Engineer: What surface does this minibinder cover?

Analyst: A patch of strands, loops and neighbouring helix on a bacterial DUF1801 domain-containing protein. Every structure and outcome here is a model's prediction, not a measurement.

Engineer: The target is: MSASPIDTYLAALPEVPRATLEQLRRDILAVVPDAEEGMSYSVPAFRLDGKLIAGFSAAKGHLSYLPHSGTVLAGMPAEALAGYTWSKGALKFALDAPLPRELVERLIAARRAELGVAGADGTRPG

The 64-residue starting binder is: ESDEEVEARIEKIGEELRKRGYDEIDIENFIAYLYFLADDMSKEEAMKVLLKKFEEFIKEKEAQ

Predicted structure:
């Protein structure tokens, strides 16, 4: 099989941050199995219906989760982000410490709610 | 609140790209990138980088 562009990005990283971002990649796809993997401006990106819903990047001393939104992180409960450095555009985390699956779920849910991308015919039960 | 001027500039870039007729999905993806890019910058740095990226976007699309 040909390598995906995210495979190529991750293969260029040192082993520890690579493993950590592989876990994040798996968690994103577990939350949104229909997301299309790709790149956006040279960083890994995940799209649903052509719209960016998640992404990540690696720097020398930290990793970043990209909500592709100026409001998702600011809207999270303070306890959910306790222990992390973050700003409107990125949530930073350690090279060897994957984000908890539950946090990834909440970040993606908040982004999808902003976009109105609930699924093909999906809305809330209720 | 913080960075309202940066956000306003990013939105104005999107408006200008739409006026010029670029593809809406390309514009939306670019705008999301600008938000990420401006995240770790001071306002002054962000304003300069946003202008540079806007010009690069146009140059690349016109090089097609």
């Amino acid at each position: 099989m040909s390598a995906s562009p995210i495979d190529t990005y991750l293969a260029a990283l040192p082993e520890v941050p690579r493993a950590t971002l592989e876990q994040l990649r798996r968690d994103i796809l577990a939350v949104v199995p229909d997301a299309e993997e790709g790149m956006s401006y040279s960083v890994p990106a995940f799209r649903l219906d052509g719209k960016l819903i998640a992404g990540f990047s690696a720097a020398k001393g930290h990793l970043s989760y990209l909500p592709h939104s100026g409001t998702v992180l600011a809207g999270m409960p303070a306890e959910a982000l306790a222990g992390y450095t973050w700003s409107k555009g990125a949530l930073k985390f350690a090279l060897d410490a994957p984000l908890p699956r539950e946090l990834v779920e909440r970040l993606i849910a908040a982004r999808r709610a902003e976009l109105g991308v609930a699924g093909a015919d999906g809305t809330r039960p209720g | 609140e913080s960075d309202e001027e940066v956000e306003a500039r990013i939105e104005k870039i999107g408006e200008e790209l739409r006026k010029r007729g670029y593809d809406e999905i390309d514009i939306e993806n670019f705008i999301a990138y600008l938000y990420f890019l401006a995240d770790d910058m001071s306002k002054e740095e962000a304003m300069k980088v946003l202008l540079k990226k806007f010009e690069e976007f146009i140059k690349e699309k016109e090089a097609q």

The best design so far is our reference. Does changing binder asparagine 29 to lysine, in the second helix, give a stronger or weaker predicted binder?

Analyst: Weaker. Neither design settles into a reliable pose, so contacts cannot explain it.

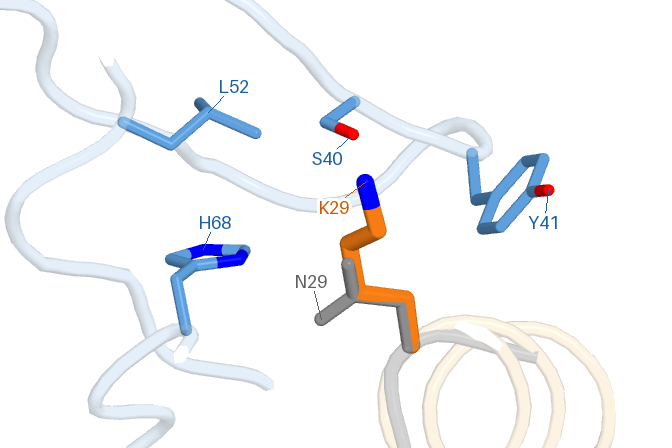
Asparagine 29 to lysine, overlaid near target Tyr41 and Leu52, with the old side chain gray, the new orange and target residues blue. In every panel, a dashed line is a polar contact in that particular model; the text follows the consensus of the predictions, so the two can differ.

Engineer: Is predicted binding worse with asparagine 29 to glutamate?

Analyst: No, far better, and this becomes the reference. Glu29 lies against target Leu52, hydrogen-bonds to its backbone and forms a salt bridge with target Arg111, probably anchoring the helix.

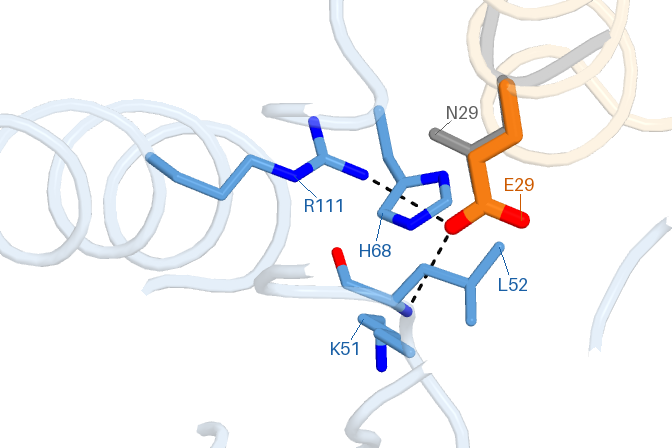
Asparagine 29 to glutamate, overlaid near target Leu52 and Arg111.

Engineer: Take glutamate 1 to serine, at the free end, with tyrosine 33 to phenylalanine, against target Tyr41. Does this candidate bind more or less avidly?

Analyst: More avidly, as modelled, and both changes carry forward. Ser1 makes no lasting contact, while Phe33 still meets Tyr41. A less polar ring may suit that spot, but neither change is isolated.

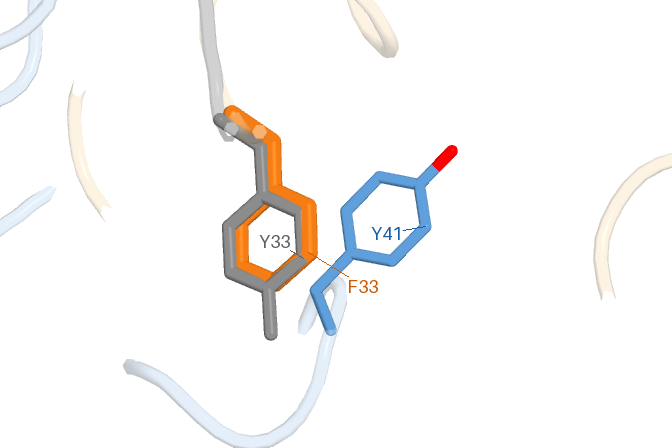
Tyrosine 33 to phenylalanine beside target Tyr41.

Engineer: Now alanine 32 to glutamate, phenylalanine 33 to tryptophan and aspartate 39 to asparagine. Ala32 touches target His68 and Ser69, Phe33 meets target Tyr41, and Asp39 hydrogen-bonds to target Ser87. Stronger or weaker?

Analyst: Much weaker in prediction, with no dependable pose. The larger side chains may crowd the interface, and the lost charge may matter too.

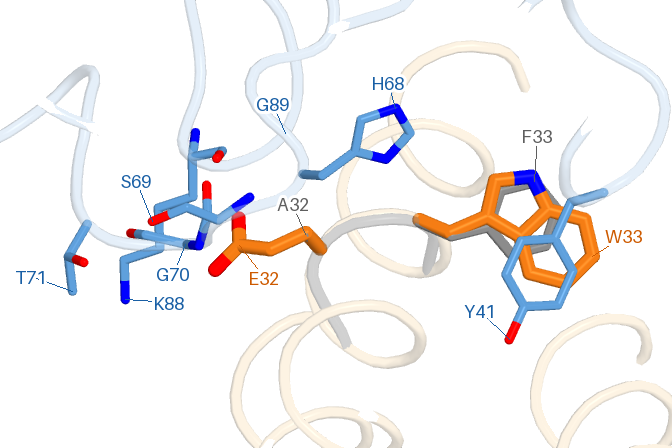
Alanine 32 to glutamate and phenylalanine 33 to tryptophan, overlaid near target Tyr41, His68 and Ser69.

Engineer: Is binding worse with phenylalanine 30 to alanine, at target Tyr41, plus aspartate 39 to asparagine, at target Ser87?

Analyst: Yes, it is predicted to be far worse, and its placement is uncertain. Losing the ring, the charge or both could be responsible.

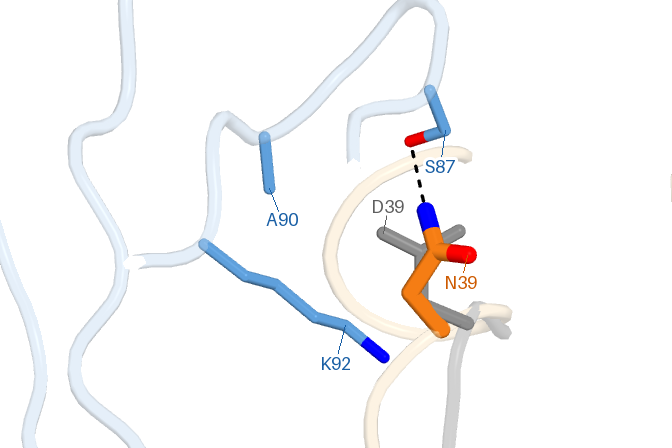
Aspartate 39 to asparagine near target Ser87 and Lys92.

Engineer: Consider glutamate 29 to isoleucine, alanine 32 to serine and aspartate 39 to leucine, facing target Arg111, Ser69 and Ser87 respectively. More or less avid?

Analyst: Less, by prediction. Ile29 still touches target Leu52, Ser32 hydrogen-bonds to the Ser69 backbone, and Leu39 meets target Trp86, Ser87 and Lys92. These apparently fail to replace the acids' polar bonds.

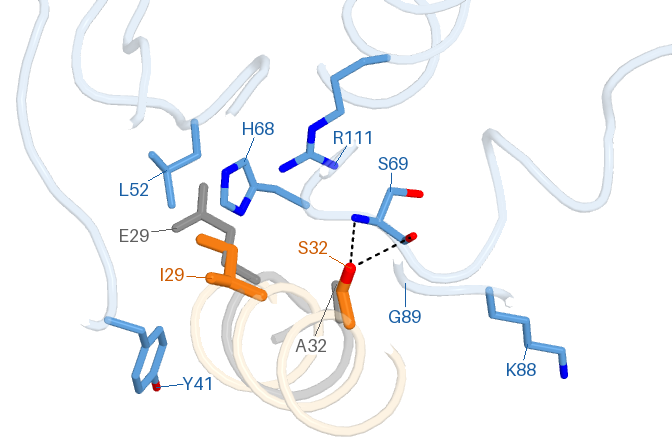
Alanine 32 to serine and glutamate 29 to isoleucine near target Leu52, Ser69 and Arg111.

Engineer: Binder Tyr35 rests on target Lys88, while Asp40 hydrogen-bonds to target His62 and pairs with target Lys92. Stronger or weaker with tyrosine 35 to lysine and aspartate 40 to asparagine?

Analyst: Far weaker, as computed, with no clear pose. Adding a positive charge and removing a negative one beside lysines is plausibly unfavourable.

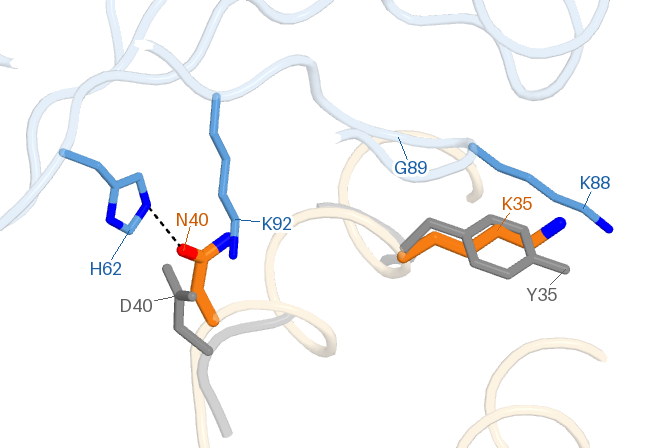
Tyrosine 35 to lysine and aspartate 40 to asparagine near target His62, Lys88 and Lys92.

Engineer: In the binder's first helix, Glu7 forms a salt bridge with target Lys88. Is glutamate 7 to alanine worse?

Analyst: No, expected binding is about the same, and the reference stays. Ala7 has no steady contact, so that bridge seems dispensable.

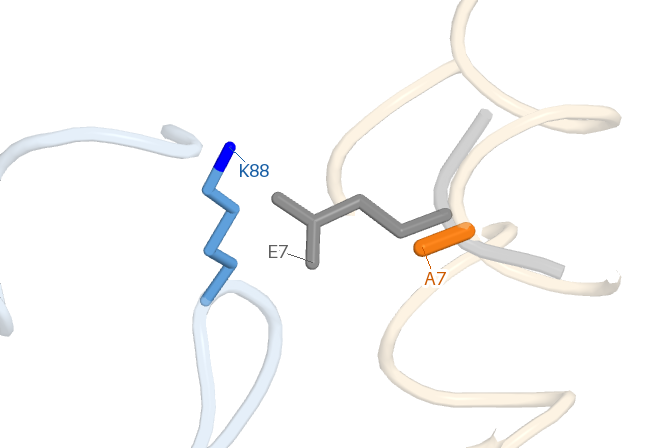
Glutamate 7 to alanine beside target Lys88.

Engineer: What about glutamate 29 to valine, at target Leu52 and Arg111, with tyrosine 35 to threonine, at target Lys88? More or less avid?

Analyst: Far less, in the model. Val29 touches target Leu52 and His68 without polar bonds, and Thr35 meets target Lys88 and Gly89. Both side chains branch near the backbone, which may also destabilize the helix.

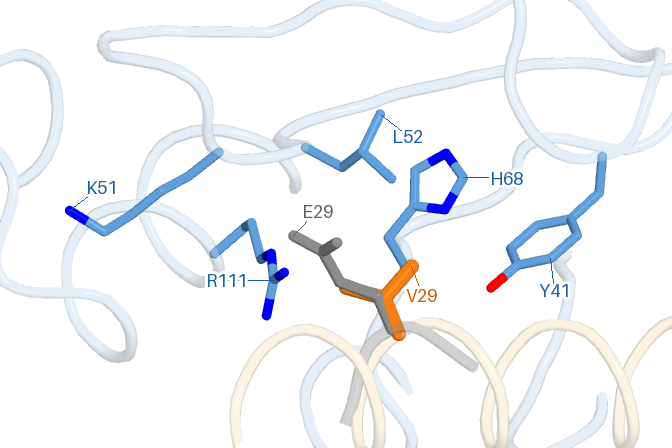
Glutamate 29 to valine near target Leu52, His68 and Arg111.

Engineer: Glutamate 29 to leucine and aspartate 39 to leucine replace the partners of target Arg111 and Ser87. Stronger or weaker?

Analyst: Predicted binding is much weaker, with no settled pose. Leucine suits helices, so the missing charges and hydrogen bonds are the likelier cause.

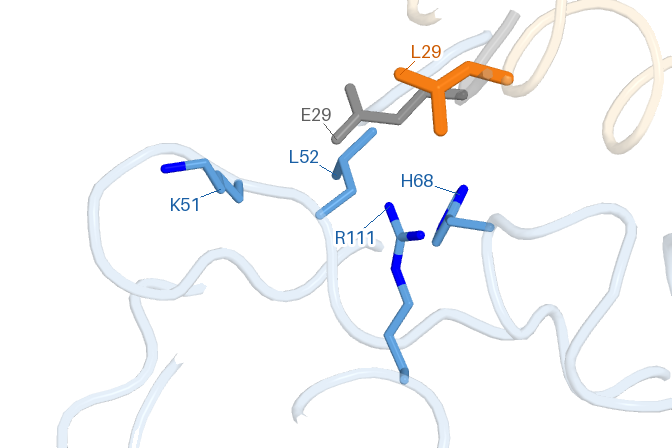
Glutamate 29 to leucine near target Leu52 and Arg111.

Engineer: Is it worse with phenylalanine 33 to tyrosine, at target Tyr41, and aspartate 40 to methionine, at target His62 and Lys92?

Analyst: Yes, modelled binding is worse. Tyr33 keeps its neighbour, but Met40 finds no steady partner, and binder Asp39 pairs with Lys92 instead. Either the added hydroxyl or the lost acid could account for it.

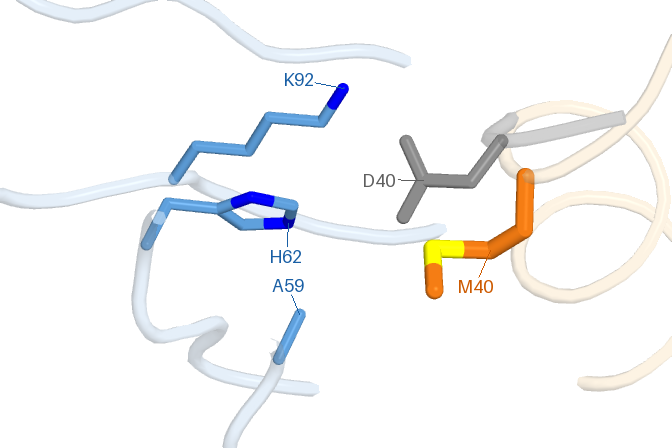
Aspartate 40 to methionine near target His62 and Lys92.

Engineer: Binder Ile25, in the second helix, leans on target Lys51. Is isoleucine 25 to asparagine more or less avid?

Analyst: About equally avid in prediction, so the reference stands. Asn25 also touches Lys51, suggesting this position need not be hydrophobic.

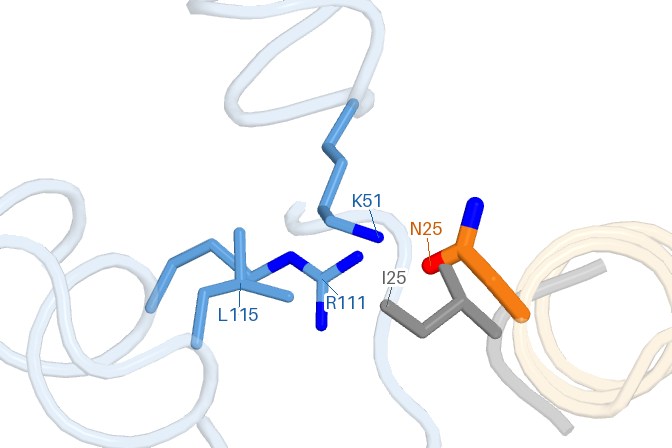
Isoleucine 25 to asparagine near target Lys51, Arg111 and Leu115.

Engineer: Combine isoleucine 25 to asparagine with phenylalanine 33 to tyrosine, at target Tyr41, and lysine 19 to asparagine, a first-helix position without steady contact. Stronger or weaker?

Analyst: Far weaker, as predicted. Asn25 hydrogen-bonds to target Lys51, Tyr33 meets Tyr41, and Asn19 remains unengaged. The contacts do not explain the drop.

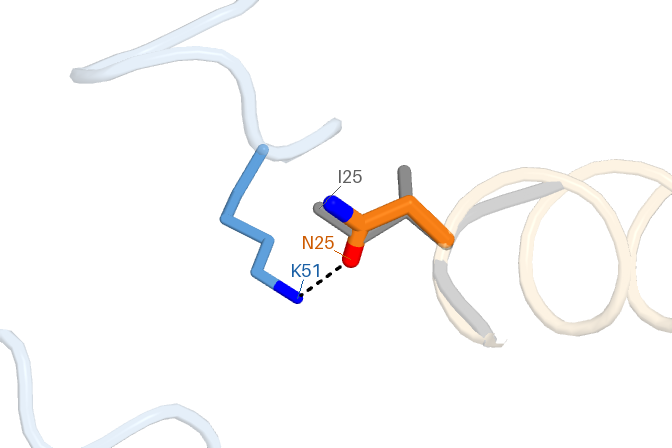
Isoleucine 25 to asparagine, overlaid beside target Lys51.

Engineer: Is binding worse after glutamate 29 to alanine, at target Leu52 and Arg111, with phenylalanine 33 to leucine, at target Tyr41?

Analyst: No, it is computed to be about the same, and the reference stays. Ala29 touches target His68, and Leu33 keeps Tyr41. Binder Asp23 and Asp26 gain salt bridges to target Lys51, and binder Asp39 to target Lys92, perhaps offsetting the lost glutamate.

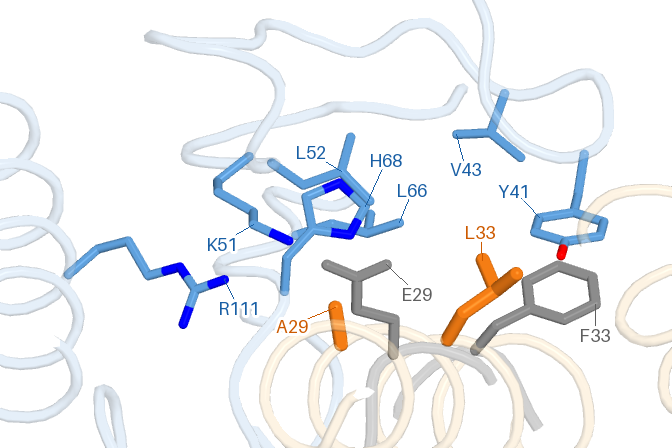
Glutamate 29 to alanine and phenylalanine 33 to leucine near target Tyr41, Lys51 and His68.

Engineer: Binder Phe36 covers target Ser57, Leu66 and Gly89. More or less avid with phenylalanine 36 to valine plus aspartate 39 to glutamate, at target Ser87?

Analyst: Much less, in the model. Val36 misses Gly89, and Glu39 reaches target His62, Ser64 and Lys92. The binder shifts, and its Glu29 loses its hydrogen bond and salt bridge, so side-chain size probably helps position the helix.

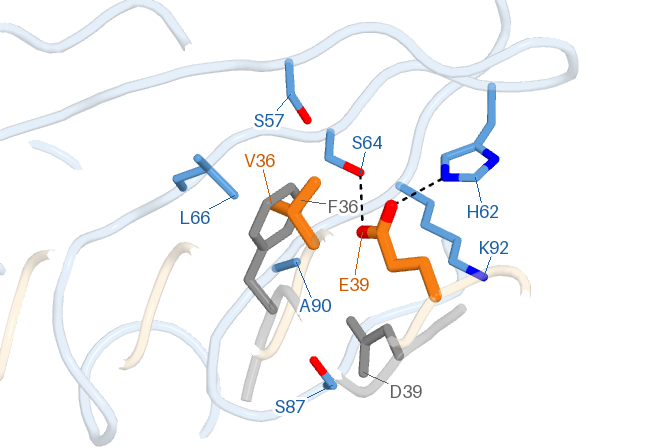
Phenylalanine 36 to valine and aspartate 39 to glutamate near target Ser57, His62 and Leu66.

Engineer: And tyrosine 35 to threonine with aspartate 39 to proline, at target Lys88 and Ser87? Stronger or weaker?

Analyst: Far weaker by prediction, with no trustworthy pose. Proline may disrupt the helix, on top of the lost ring and acid.

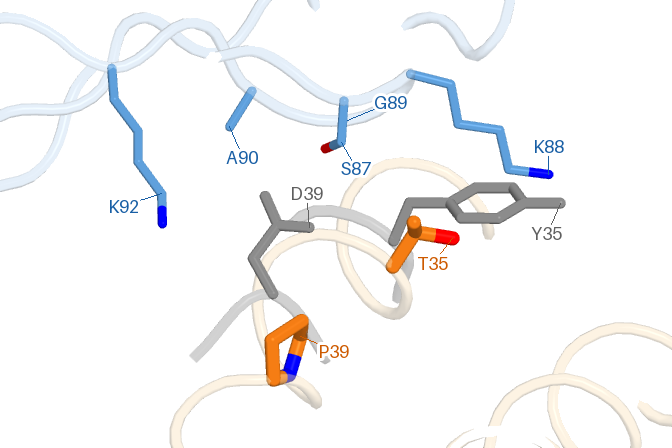
Tyrosine 35 to threonine and aspartate 39 to proline near target Ser87 and Lys88.

Engineer: Take arginine 9 to leucine, isoleucine 25 to asparagine and glutamate 28 to asparagine. Arg9, in the first helix, has no steady contact, Ile25 touches target Lys51, and Glu28 sits near target Glu114. Is this candidate worse?

Analyst: No, predicted binding is better, and all three carry forward. Asn28 touches target Ser69 and hydrogen-bonds to target Glu114 and the Gly70 backbone. Asn25 hydrogen-bonds to target Arg111, while Leu9 stays unengaged. Relief of repulsion between the glutamates is a plausible reason, though that change is not isolated.

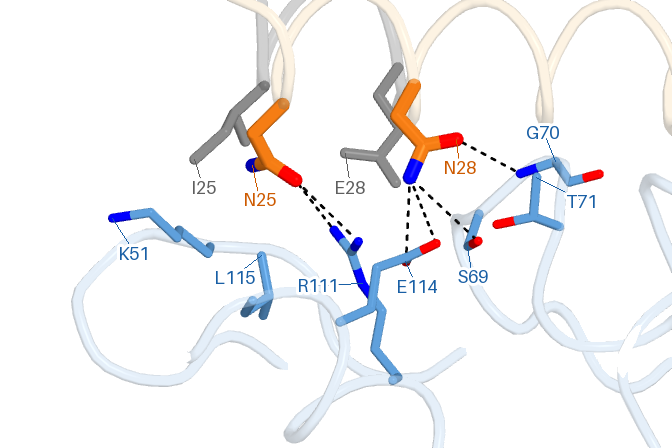
Glutamate 28 to asparagine and isoleucine 25 to asparagine near target Gly70, Arg111 and Glu114.

Engineer: Which design is best overall?

Analyst: That one, predicted to bind far better than the start. It carries Ser1, Leu9, Asn25, Asn28, Glu29 and Phe33: SSDEEVEALIEKIGEELRKRGYDENDINEFIAFLYFLADDMSKEEAMKVLLKKFEEFIKEKEAQ

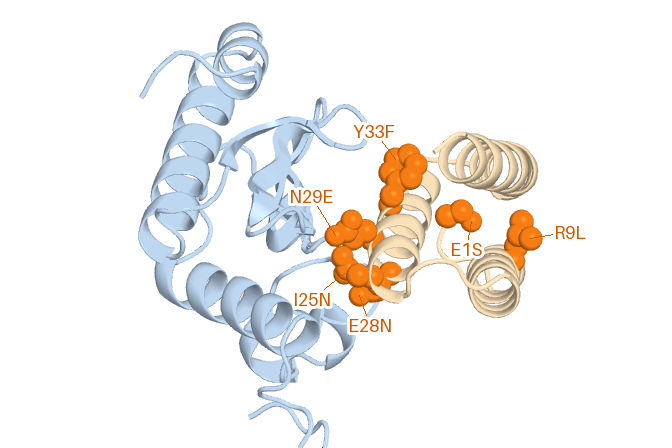
The final complex, with the target pale blue, the binder pale orange and side chains that differ from the start as orange spheres.

Engineer: What does this target want from a binder?

Analyst: The predictions favor an interface carried by the binder's second helix, with a hydrophobic middle: Phe30 and Phe33 on target Tyr41, Tyr35 on target Lys88, Phe36 over target Leu66, and a small Ala32 against target His68 and Ser69.

Polar residues flank that middle. Glu29 engages target Leu52 and Arg111, Asp39 target Ser87, and Asp40 target Lys92, while neutral Asn28 faces target Glu114. Glu29 has the clearest individual support, although alanine is tolerated there alongside Leu33.

The predictions argue against lysine at binder position 29. From combined changes, and so less certainly, they also argue against enlarging positions 32 and 33, removing the rings at 30, 35 or 36, and replacing the aspartates at 39 and 40.